Designing a minibinder against an AraC-type arabinose-binding domain

A phenylalanine sits in a loop of our target, between a serine and an aspartate, with a tryptophan and a histidine just beyond. That loop, with neighbouring loops and strands, forms the site we address on a bacterial AraC-type arabinose-binding/dimerisation domain-containing protein. Nothing here has been made or tested, and all structures and binding effects are predictions.

Here is the target, possibly one domain of the full protein: MIRCVKLFTGPDGKSHFVDGHIDLPGGERGDFISSVVGARSISFRETGQGGSFDWHTAPAHQFVLTLSGTLDFEMPDGSKVRINPGDVLWADDTVGQGHRWQLVDDQPWRRAYVIFAEGVQVPFVPAQA

And here is our starting binder, 88 residues long: DIFELLDALYEAETEDEVRALVERAVAGGKGARRSARRIAESNAANAEDWLAQAAEVEDKSPEQEANRRKQQRFRDNFKLFLQLLEQQ

The loop phenylalanine is the target's Phe53. Initially, the binder's first helix lies by the target's Asp54 and Arg100, its third runs past Ser52, Phe53 and Pro59, and its fourth reaches Thr94 and Val95. Every change is made in the binder, and each candidate is built from and compared with the best design so far, which we call the template.

1. We begin with valine in place of Ser42, asparagine in place of Trp50 and glutamate in place of Gln72, and predicted binding is on par with the template's. In the third helix, Val42 trades a hydrogen bond to the target's Ser52 backbone for contact with Gly51. Asn50 loses the target's His56 but keeps Phe53, Pro59 and the bond to the Thr57 backbone, which may explain why so much smaller a residue is tolerated. Position 72 stays off the interface, and the template stands.

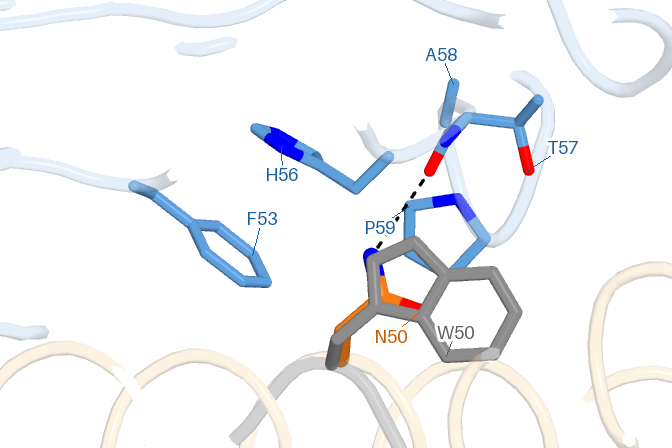
Asparagine in place of Trp50 near the target's Phe53, His56, Thr57 and Pro59, with the old side chain gray, the new one orange and target residues blue. Throughout, dashed lines are the polar contacts of just the one model drawn; a bond that most other predictions lack is treated as absent in the text.

2. With phenylalanine in place of Leu6, phenylalanine in place of Trp50 and leucine in place of Glu63, the candidate is modelled as a severely compromised binder. Phe6 only grazes the target's Asp54, where leucine rested. Phe50 keeps the ring contacts but, having no side-chain donor, loses the bond to the target's Thr57 backbone. Leu63 likewise loses a bond to the target's Gly96. Any of these could contribute, and none is kept.

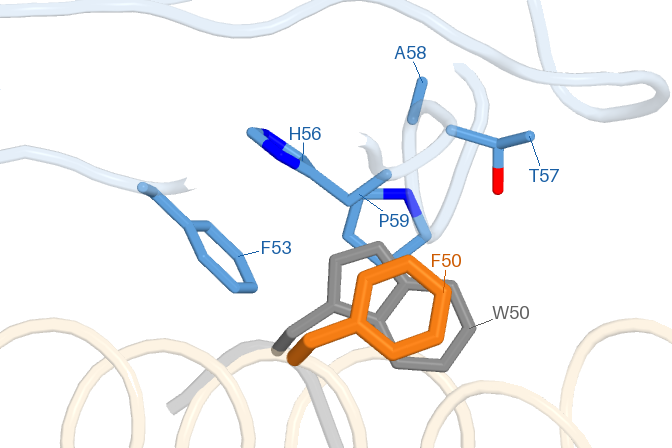
Phenylalanine in place of Trp50, beside the target's Phe53, His56, Thr57 and Pro59.

3. Next come lysine in place of Leu6, valine in place of Ala54 and lysine in place of Glu63, and predicted affinity is reduced. Lys6 still lies against the target's Asp54, without forming a salt bridge. Val54 leans on the target's Pro59, and Lys63 gives up the Gly96 bond. Meanwhile the binder's Phe3 loses the target's Asp54 and Arg100, so a loosened first helix may be the cost. We keep the template.

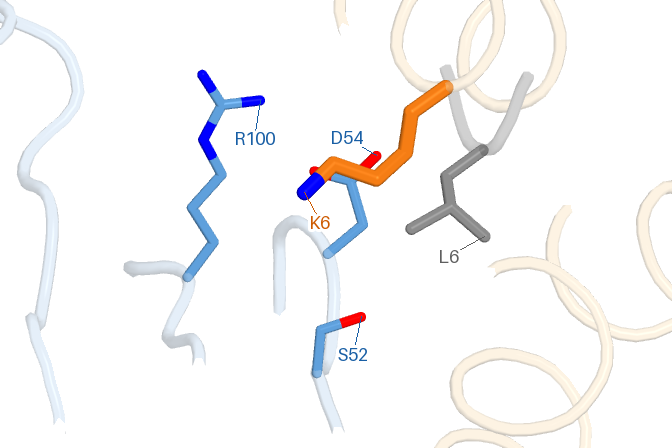
Lysine in place of Leu6, with the target's Ser52, Asp54 and Arg100.

4. In silico, valine in place of Ala40 and asparagine in place of Trp50 should raise affinity greatly. Asn50 again keeps the target's Phe53, Pro59 and Thr57 while giving up His56. Elsewhere, the binder's Phe3 gains the target's Ser52, and its Ala54 gains Pro59. Position 40 has no lasting contact before or after. Since Asn50 brought no gain in candidate 1, valine may be helping the third helix settle, but neither change is tried alone. This becomes the template.

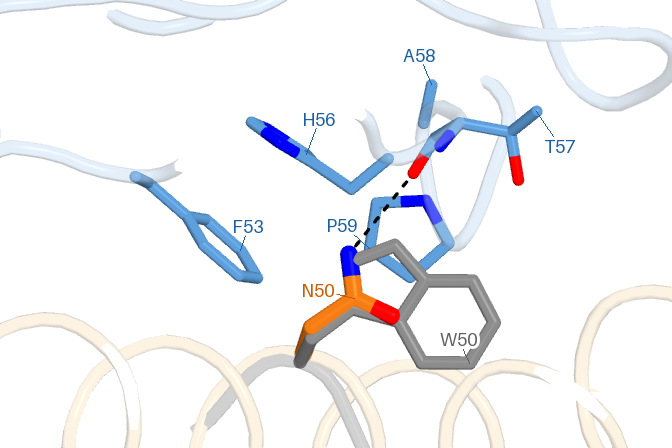
Asparagine in place of Trp50, among the target's Phe53, His56, Thr57 and Pro59.

5. With tyrosine in place of Asn43 and leucine in place of Val57, the binder is expected to hold the target far less firmly. The complex cannot be modelled reliably, so the new contacts are unknown. In the template, Asn43 hydrogen-bonds to the target's Ser52 and Asp54 and touches Phe53, while Val57, in a loop, meets the target's Ala60. Tyrosine plausibly cannot reproduce the small amide's bonding, though leucine may share the blame. Both are dropped.

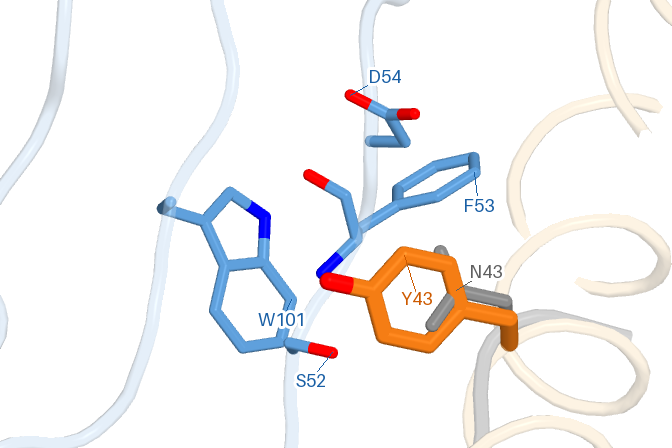
Tyrosine in place of Asn43, laid onto the template's pose by the target's Ser52, Phe53, Asp54 and Trp101.

6. Now take glutamate in place of Asp7 and phenylalanine in place of Gln71, where predicted binding is weaker than the template's. Glu7 keeps the salt bridge to the target's Arg100 and stays near the like-charged Asp54, but swaps a bond to Asp54 for one to Trp55. In the fourth helix, Phe71 adds the target's His56 to Phe53. The binder's Gln53 loses the target's Tyr113. These exchanges do not clearly explain the decline, and the template stays.

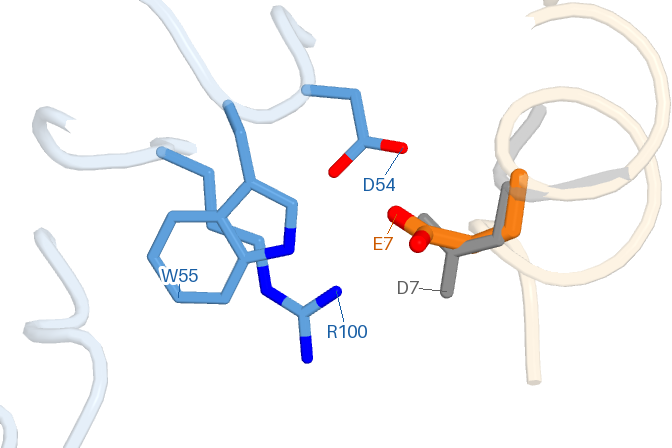
Glutamate in place of Asp7, near the target's Asp54, Trp55 and Arg100.

7. Glutamate in place of Gln72 and tyrosine in place of Phe78 give what is predicted to be a compromised binder. Both lie in the fourth helix, where neither original residue engages the target. Glu72 still does not, and Tyr78 merely brushes the target's Asp54. The contacts offer no explanation, and we discard both.

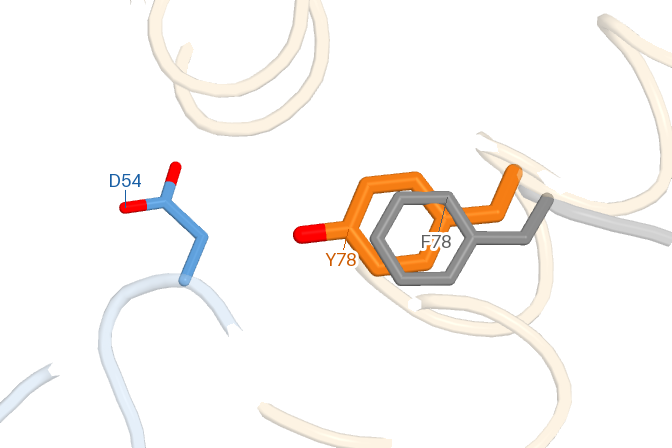
Tyrosine in place of Phe78, with the target's Asp54.

8. After alanine in place of Tyr10 and serine in place of Ala45, predicted affinity is essentially unchanged. In the template, Tyr10 lies against the target's Asp54 and Trp55 and hydrogen-bonds to their backbone, and alanine does none of this. Ser45 loses only a faint touch on the target's Arg45. Apparently a well-connected residue can still be dispensable. With nothing gained, the template stands.

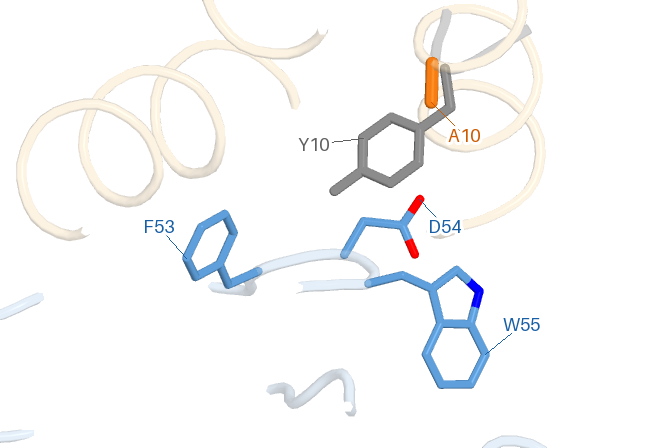
Alanine in place of Tyr10, beside the target's Phe53, Asp54 and Trp55.

9. By computation, asparagine in place of Asp49 and proline in place of Glu63 should lower affinity. Neutral Asn49 reduces a salt bridge with the target's Arg45 to a hydrogen bond. Pro63 keeps contact with the target's Val95, but the binder's neighbouring Gln64 shifts from the side chain of the target's Thr94 to its backbone. Either the lost charge pair or proline's rigidity could be responsible, and neither change goes forward.

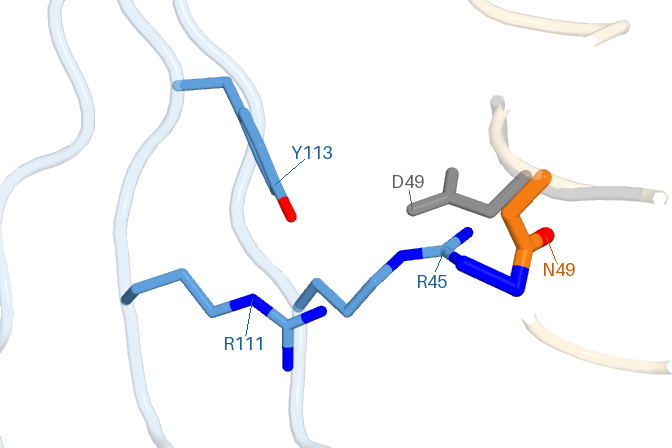
Asparagine in place of Asp49, with the target's Arg45, Arg111 and Tyr113.

10. With tyrosine in place of Phe3 and aspartate in place of Asn43, the modelled binder holds the target much less firmly. Phe3 spans the target's Ser52, Asp54, Arg100 and Gln102. Tyrosine retains only Arg100, adding a bond to the Trp101 backbone. Asp43 keeps the target's Phe53 and the Asp54 backbone bond but loses Ser52, plausibly because a carboxylate cannot donate hydrogen bonds as an amide does. We keep the template.

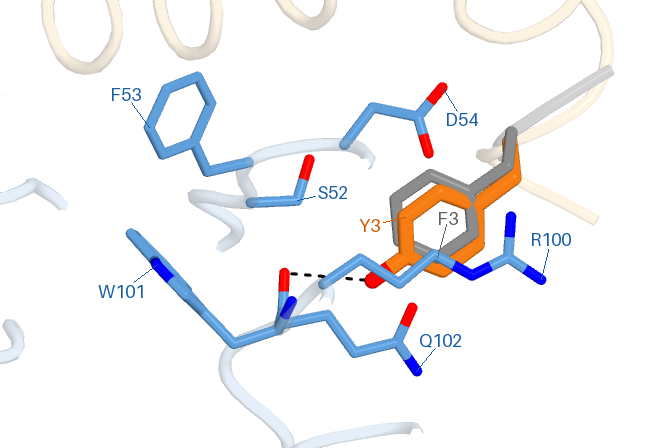
Tyrosine in place of Phe3, among the target's Ser52, Asp54, Arg100, Trp101 and Gln102.

11. Here we assess lysine in place of Glu13, glycine in place of Glu63 and alanine in place of Asn67, and computed binding is level with the template's. Position 13, in a loop, stays clear of the target. Gly63 nearly loses the target's Val95, while Ala67 replaces several glancing contacts with a closer one to Thr57. The side chain at 63 seems expendable, unless Ala67 compensates. The template is retained.

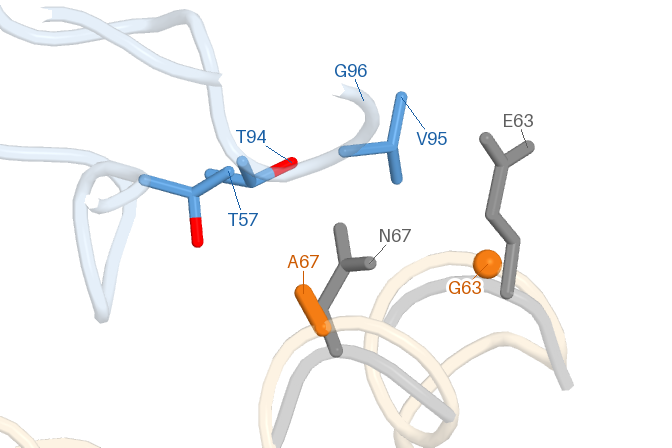
Alanine in place of Asn67 and glycine in place of Glu63, by the target's Thr57, Thr94, Val95 and Gly96.

12. Aspartate in place of Glu48, tryptophan in place of Asn50 and methionine in place of Gln71 yield a predicted improvement in binding. Position 48 remains off the interface. The restored Trp50 regains the target's His56 while keeping Phe53, Pro59 and the Thr57 backbone bond. Flexible, nonpolar Met71 covers the target's His56 as well as Phe53, and the binder's Glu63 recovers its bond to the target's Gly96. Fuller burial of those rings may be the benefit, though no change is isolated. This is our new template.

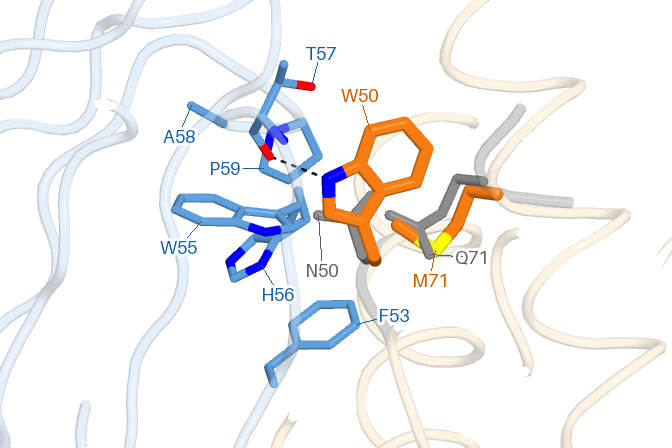
Tryptophan in place of Asn50 and methionine in place of Gln71, around the target's Phe53, His56, Thr57 and Pro59.

13. Following serine in place of Asp7, histidine in place of Asn43 and alanine in place of Val57, predicted affinity is sharply reduced. Ser7 loses the target altogether, including the Arg100 salt bridge. His43 still bonds to the target's Asp54 backbone but only rests against Ser52, and Ala57 keeps Ala60. The binder's Ile2 and Phe3 also lose contacts, suggesting that the first helix slips when these polar links go. Nothing is carried forward.

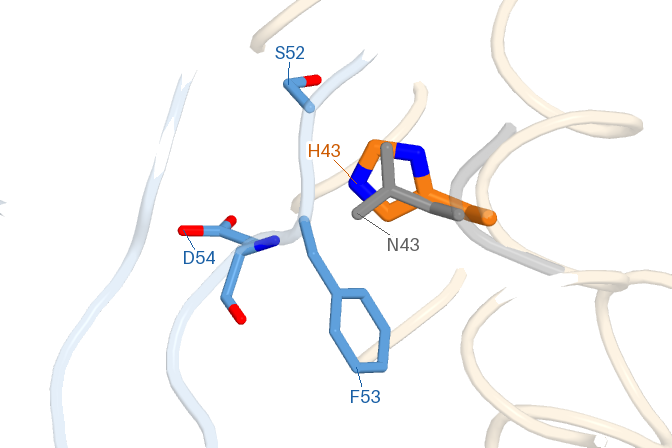
Histidine in place of Asn43, with the target's Ser52, Phe53 and Asp54.

14. In the model, phenylalanine in place of Leu6 and serine in place of Glu63 should lower affinity substantially. Phe6 does meet the target's Asp54, but the binder's Asp7 loses its salt bridge to Arg100, and Ile2 and Tyr10 lose contacts too. Ser63 keeps the target's Val95 without the Gly96 bond. Recalling candidate 2, we may suspect that a ring at position 6 disturbs the first helix's fit. The template stays.

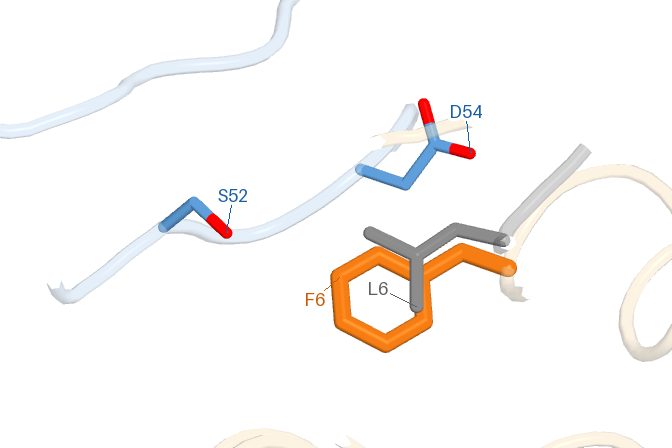
Phenylalanine in place of Leu6, near the target's Ser52 and Asp54.

15. With leucine in place of Phe3, arginine in place of Glu63 and alanine in place of Met71, the predicted hold on the target is far weaker. Leu3 keeps none of phenylalanine's contacts, and Ala71 cannot reach the target's Phe53 or His56. Arg63 exchanges the bond to the target's Gly96 for bonds to Thr94, which apparently cannot offset the lost nonpolar coverage. We set this candidate aside.

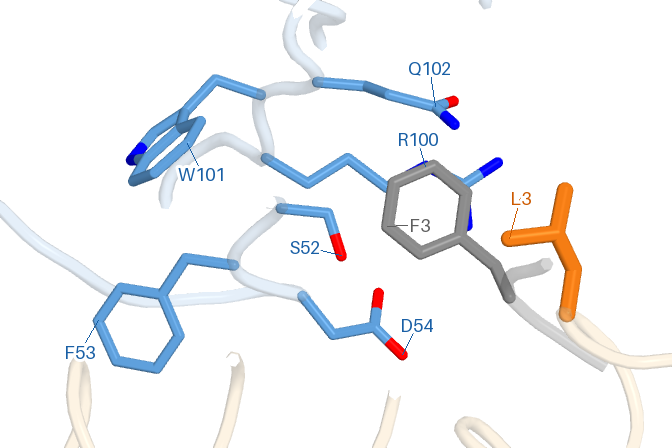
Leucine in place of Phe3, with the target's Ser52, Asp54, Arg100 and Gln102.

16. For arginine in place of Ile39 and glutamine in place of Glu63, predicted binding matches the template's. Position 39, in the third helix, only skims the target's Ser52 either way. Gln63 keeps the target's Val95 and drops the Gly96 bond, so losing that bond is probably not what hurt earlier candidates. The template remains.

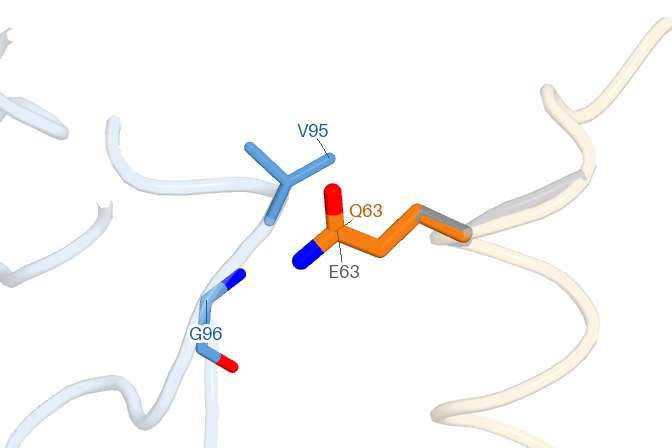
Glutamine in place of Glu63, beside the target's Val95 and Gly96.

17. Methionine in place of Ser42 and lysine in place of Asn43 make a badly compromised binder in the prediction. Met42 loses the bond to the target's Ser52 backbone, and long, charged Lys43 keeps none of asparagine's contacts. The binder's Ile2 and Phe3 lose contacts as well. Because candidate 1 tolerated losing the Ser42 bond, position 43 is the likelier cause. Both changes are dropped.

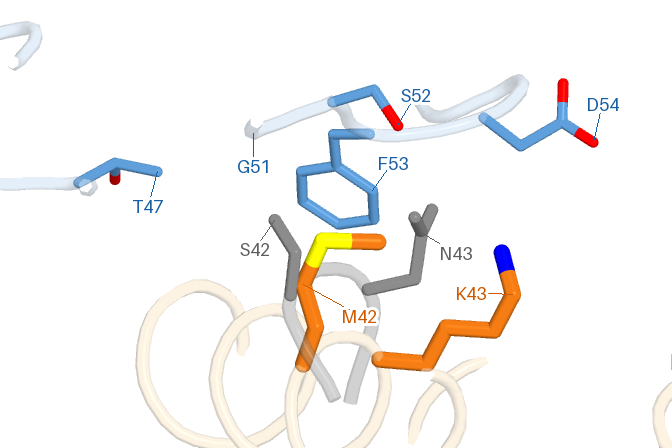
Lysine in place of Asn43 and methionine in place of Ser42, near the target's Gly51, Ser52, Phe53 and Asp54.

18. Given glutamate in place of Phe3, valine in place of Ala47 and tyrosine in place of Trp50, computed affinity falls steeply. Glu3 disengages, perhaps repelled by the target's Asp54, and its first-helix neighbours lose contacts. Val47 still touches the target's Phe53. Tyr50 keeps His56 and Pro59 but loses Phe53, and bonds to the side chain of Thr57 instead of its backbone. We stay with the template.

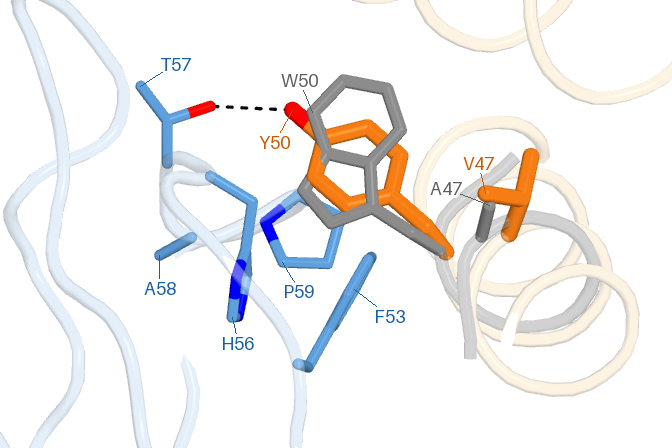
Tyrosine in place of Trp50 and valine in place of Ala47, with the target's Phe53, His56, Thr57 and Pro59.

19. In silico, methionine in place of Leu6 and aspartate in place of Glu63 should leave affinity about where it is. Met6 rests on the target's Asp54 as leucine does, suggesting that a pliable nonpolar chain suits this spot. Asp63 keeps the target's Val95 without the Gly96 bond, and the binder's Phe3 trades the target's Gln102 for Phe53. The template stands.

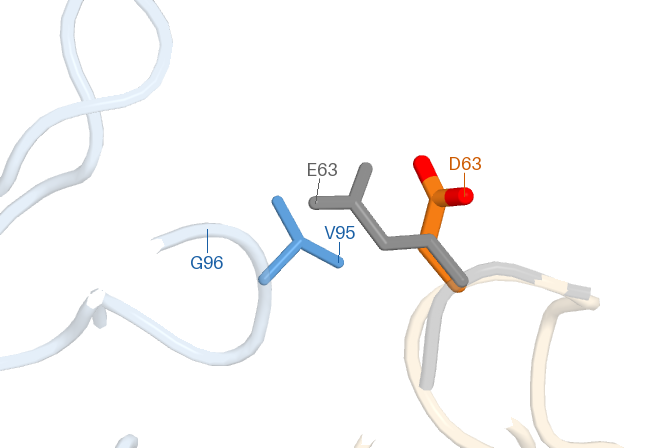
Aspartate in place of Glu63, next to the target's Val95 and Gly96.

Our best design is therefore candidate 12, with a confidently modelled interface and far better predicted binding than the start. It carries valine in place of Ala40, aspartate in place of Glu48 and methionine in place of Gln71, with Trp50 restored.

Its sequence is: DIFELLDALYEAETEDEVRALVERAVAGGKGARRSARRIVESNAANADDWLAQAAEVEDKSPEQEANRRKMQRFRDNFKLFLQLLEQQ

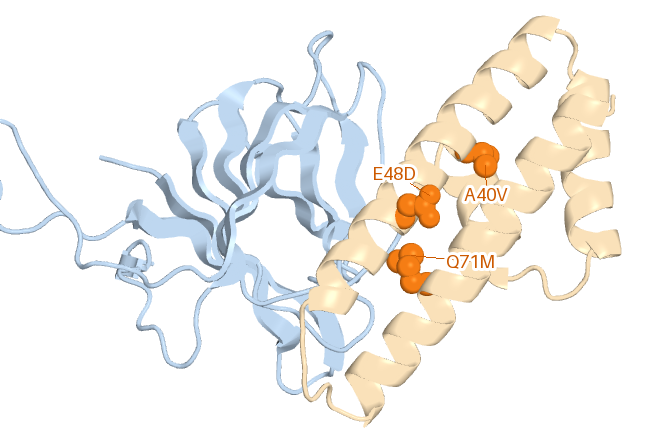
The whole final complex, with the target pale blue, the binder pale orange and side chains that differ from the start as orange spheres.

So what does this target want? Remembering that changes always came in groups, the predictions favor a binder that grips the target's loop from Ser52 to Pro59. The binder's Asn43 supplies a compact amide for the target's Ser52 and Asp54, and its Phe3 a plain aromatic ring spanning Asp54 and Arg100. Every candidate replacing either is predicted to bind far more weakly.

At binder position 50, the predictions favor tryptophan or asparagine, which both touch the target's Phe53 and bond to the Thr57 backbone, over phenylalanine or tyrosine. They favor methionine at 71 to cover the target's Phe53 and His56, leucine or methionine at 6, and aspartates at 7 and 49 to pair with the target's Arg100 and Arg45. Valine at 40 is worth keeping, though its role is unexplained. The binder's Tyr10 seems more forgiving, and position 63 tolerates glycine, glutamine or aspartate. What the predictions advise against is a ring at position 6, neutralizing those aspartates, and above all replacing the binder's Phe3 or Asn43.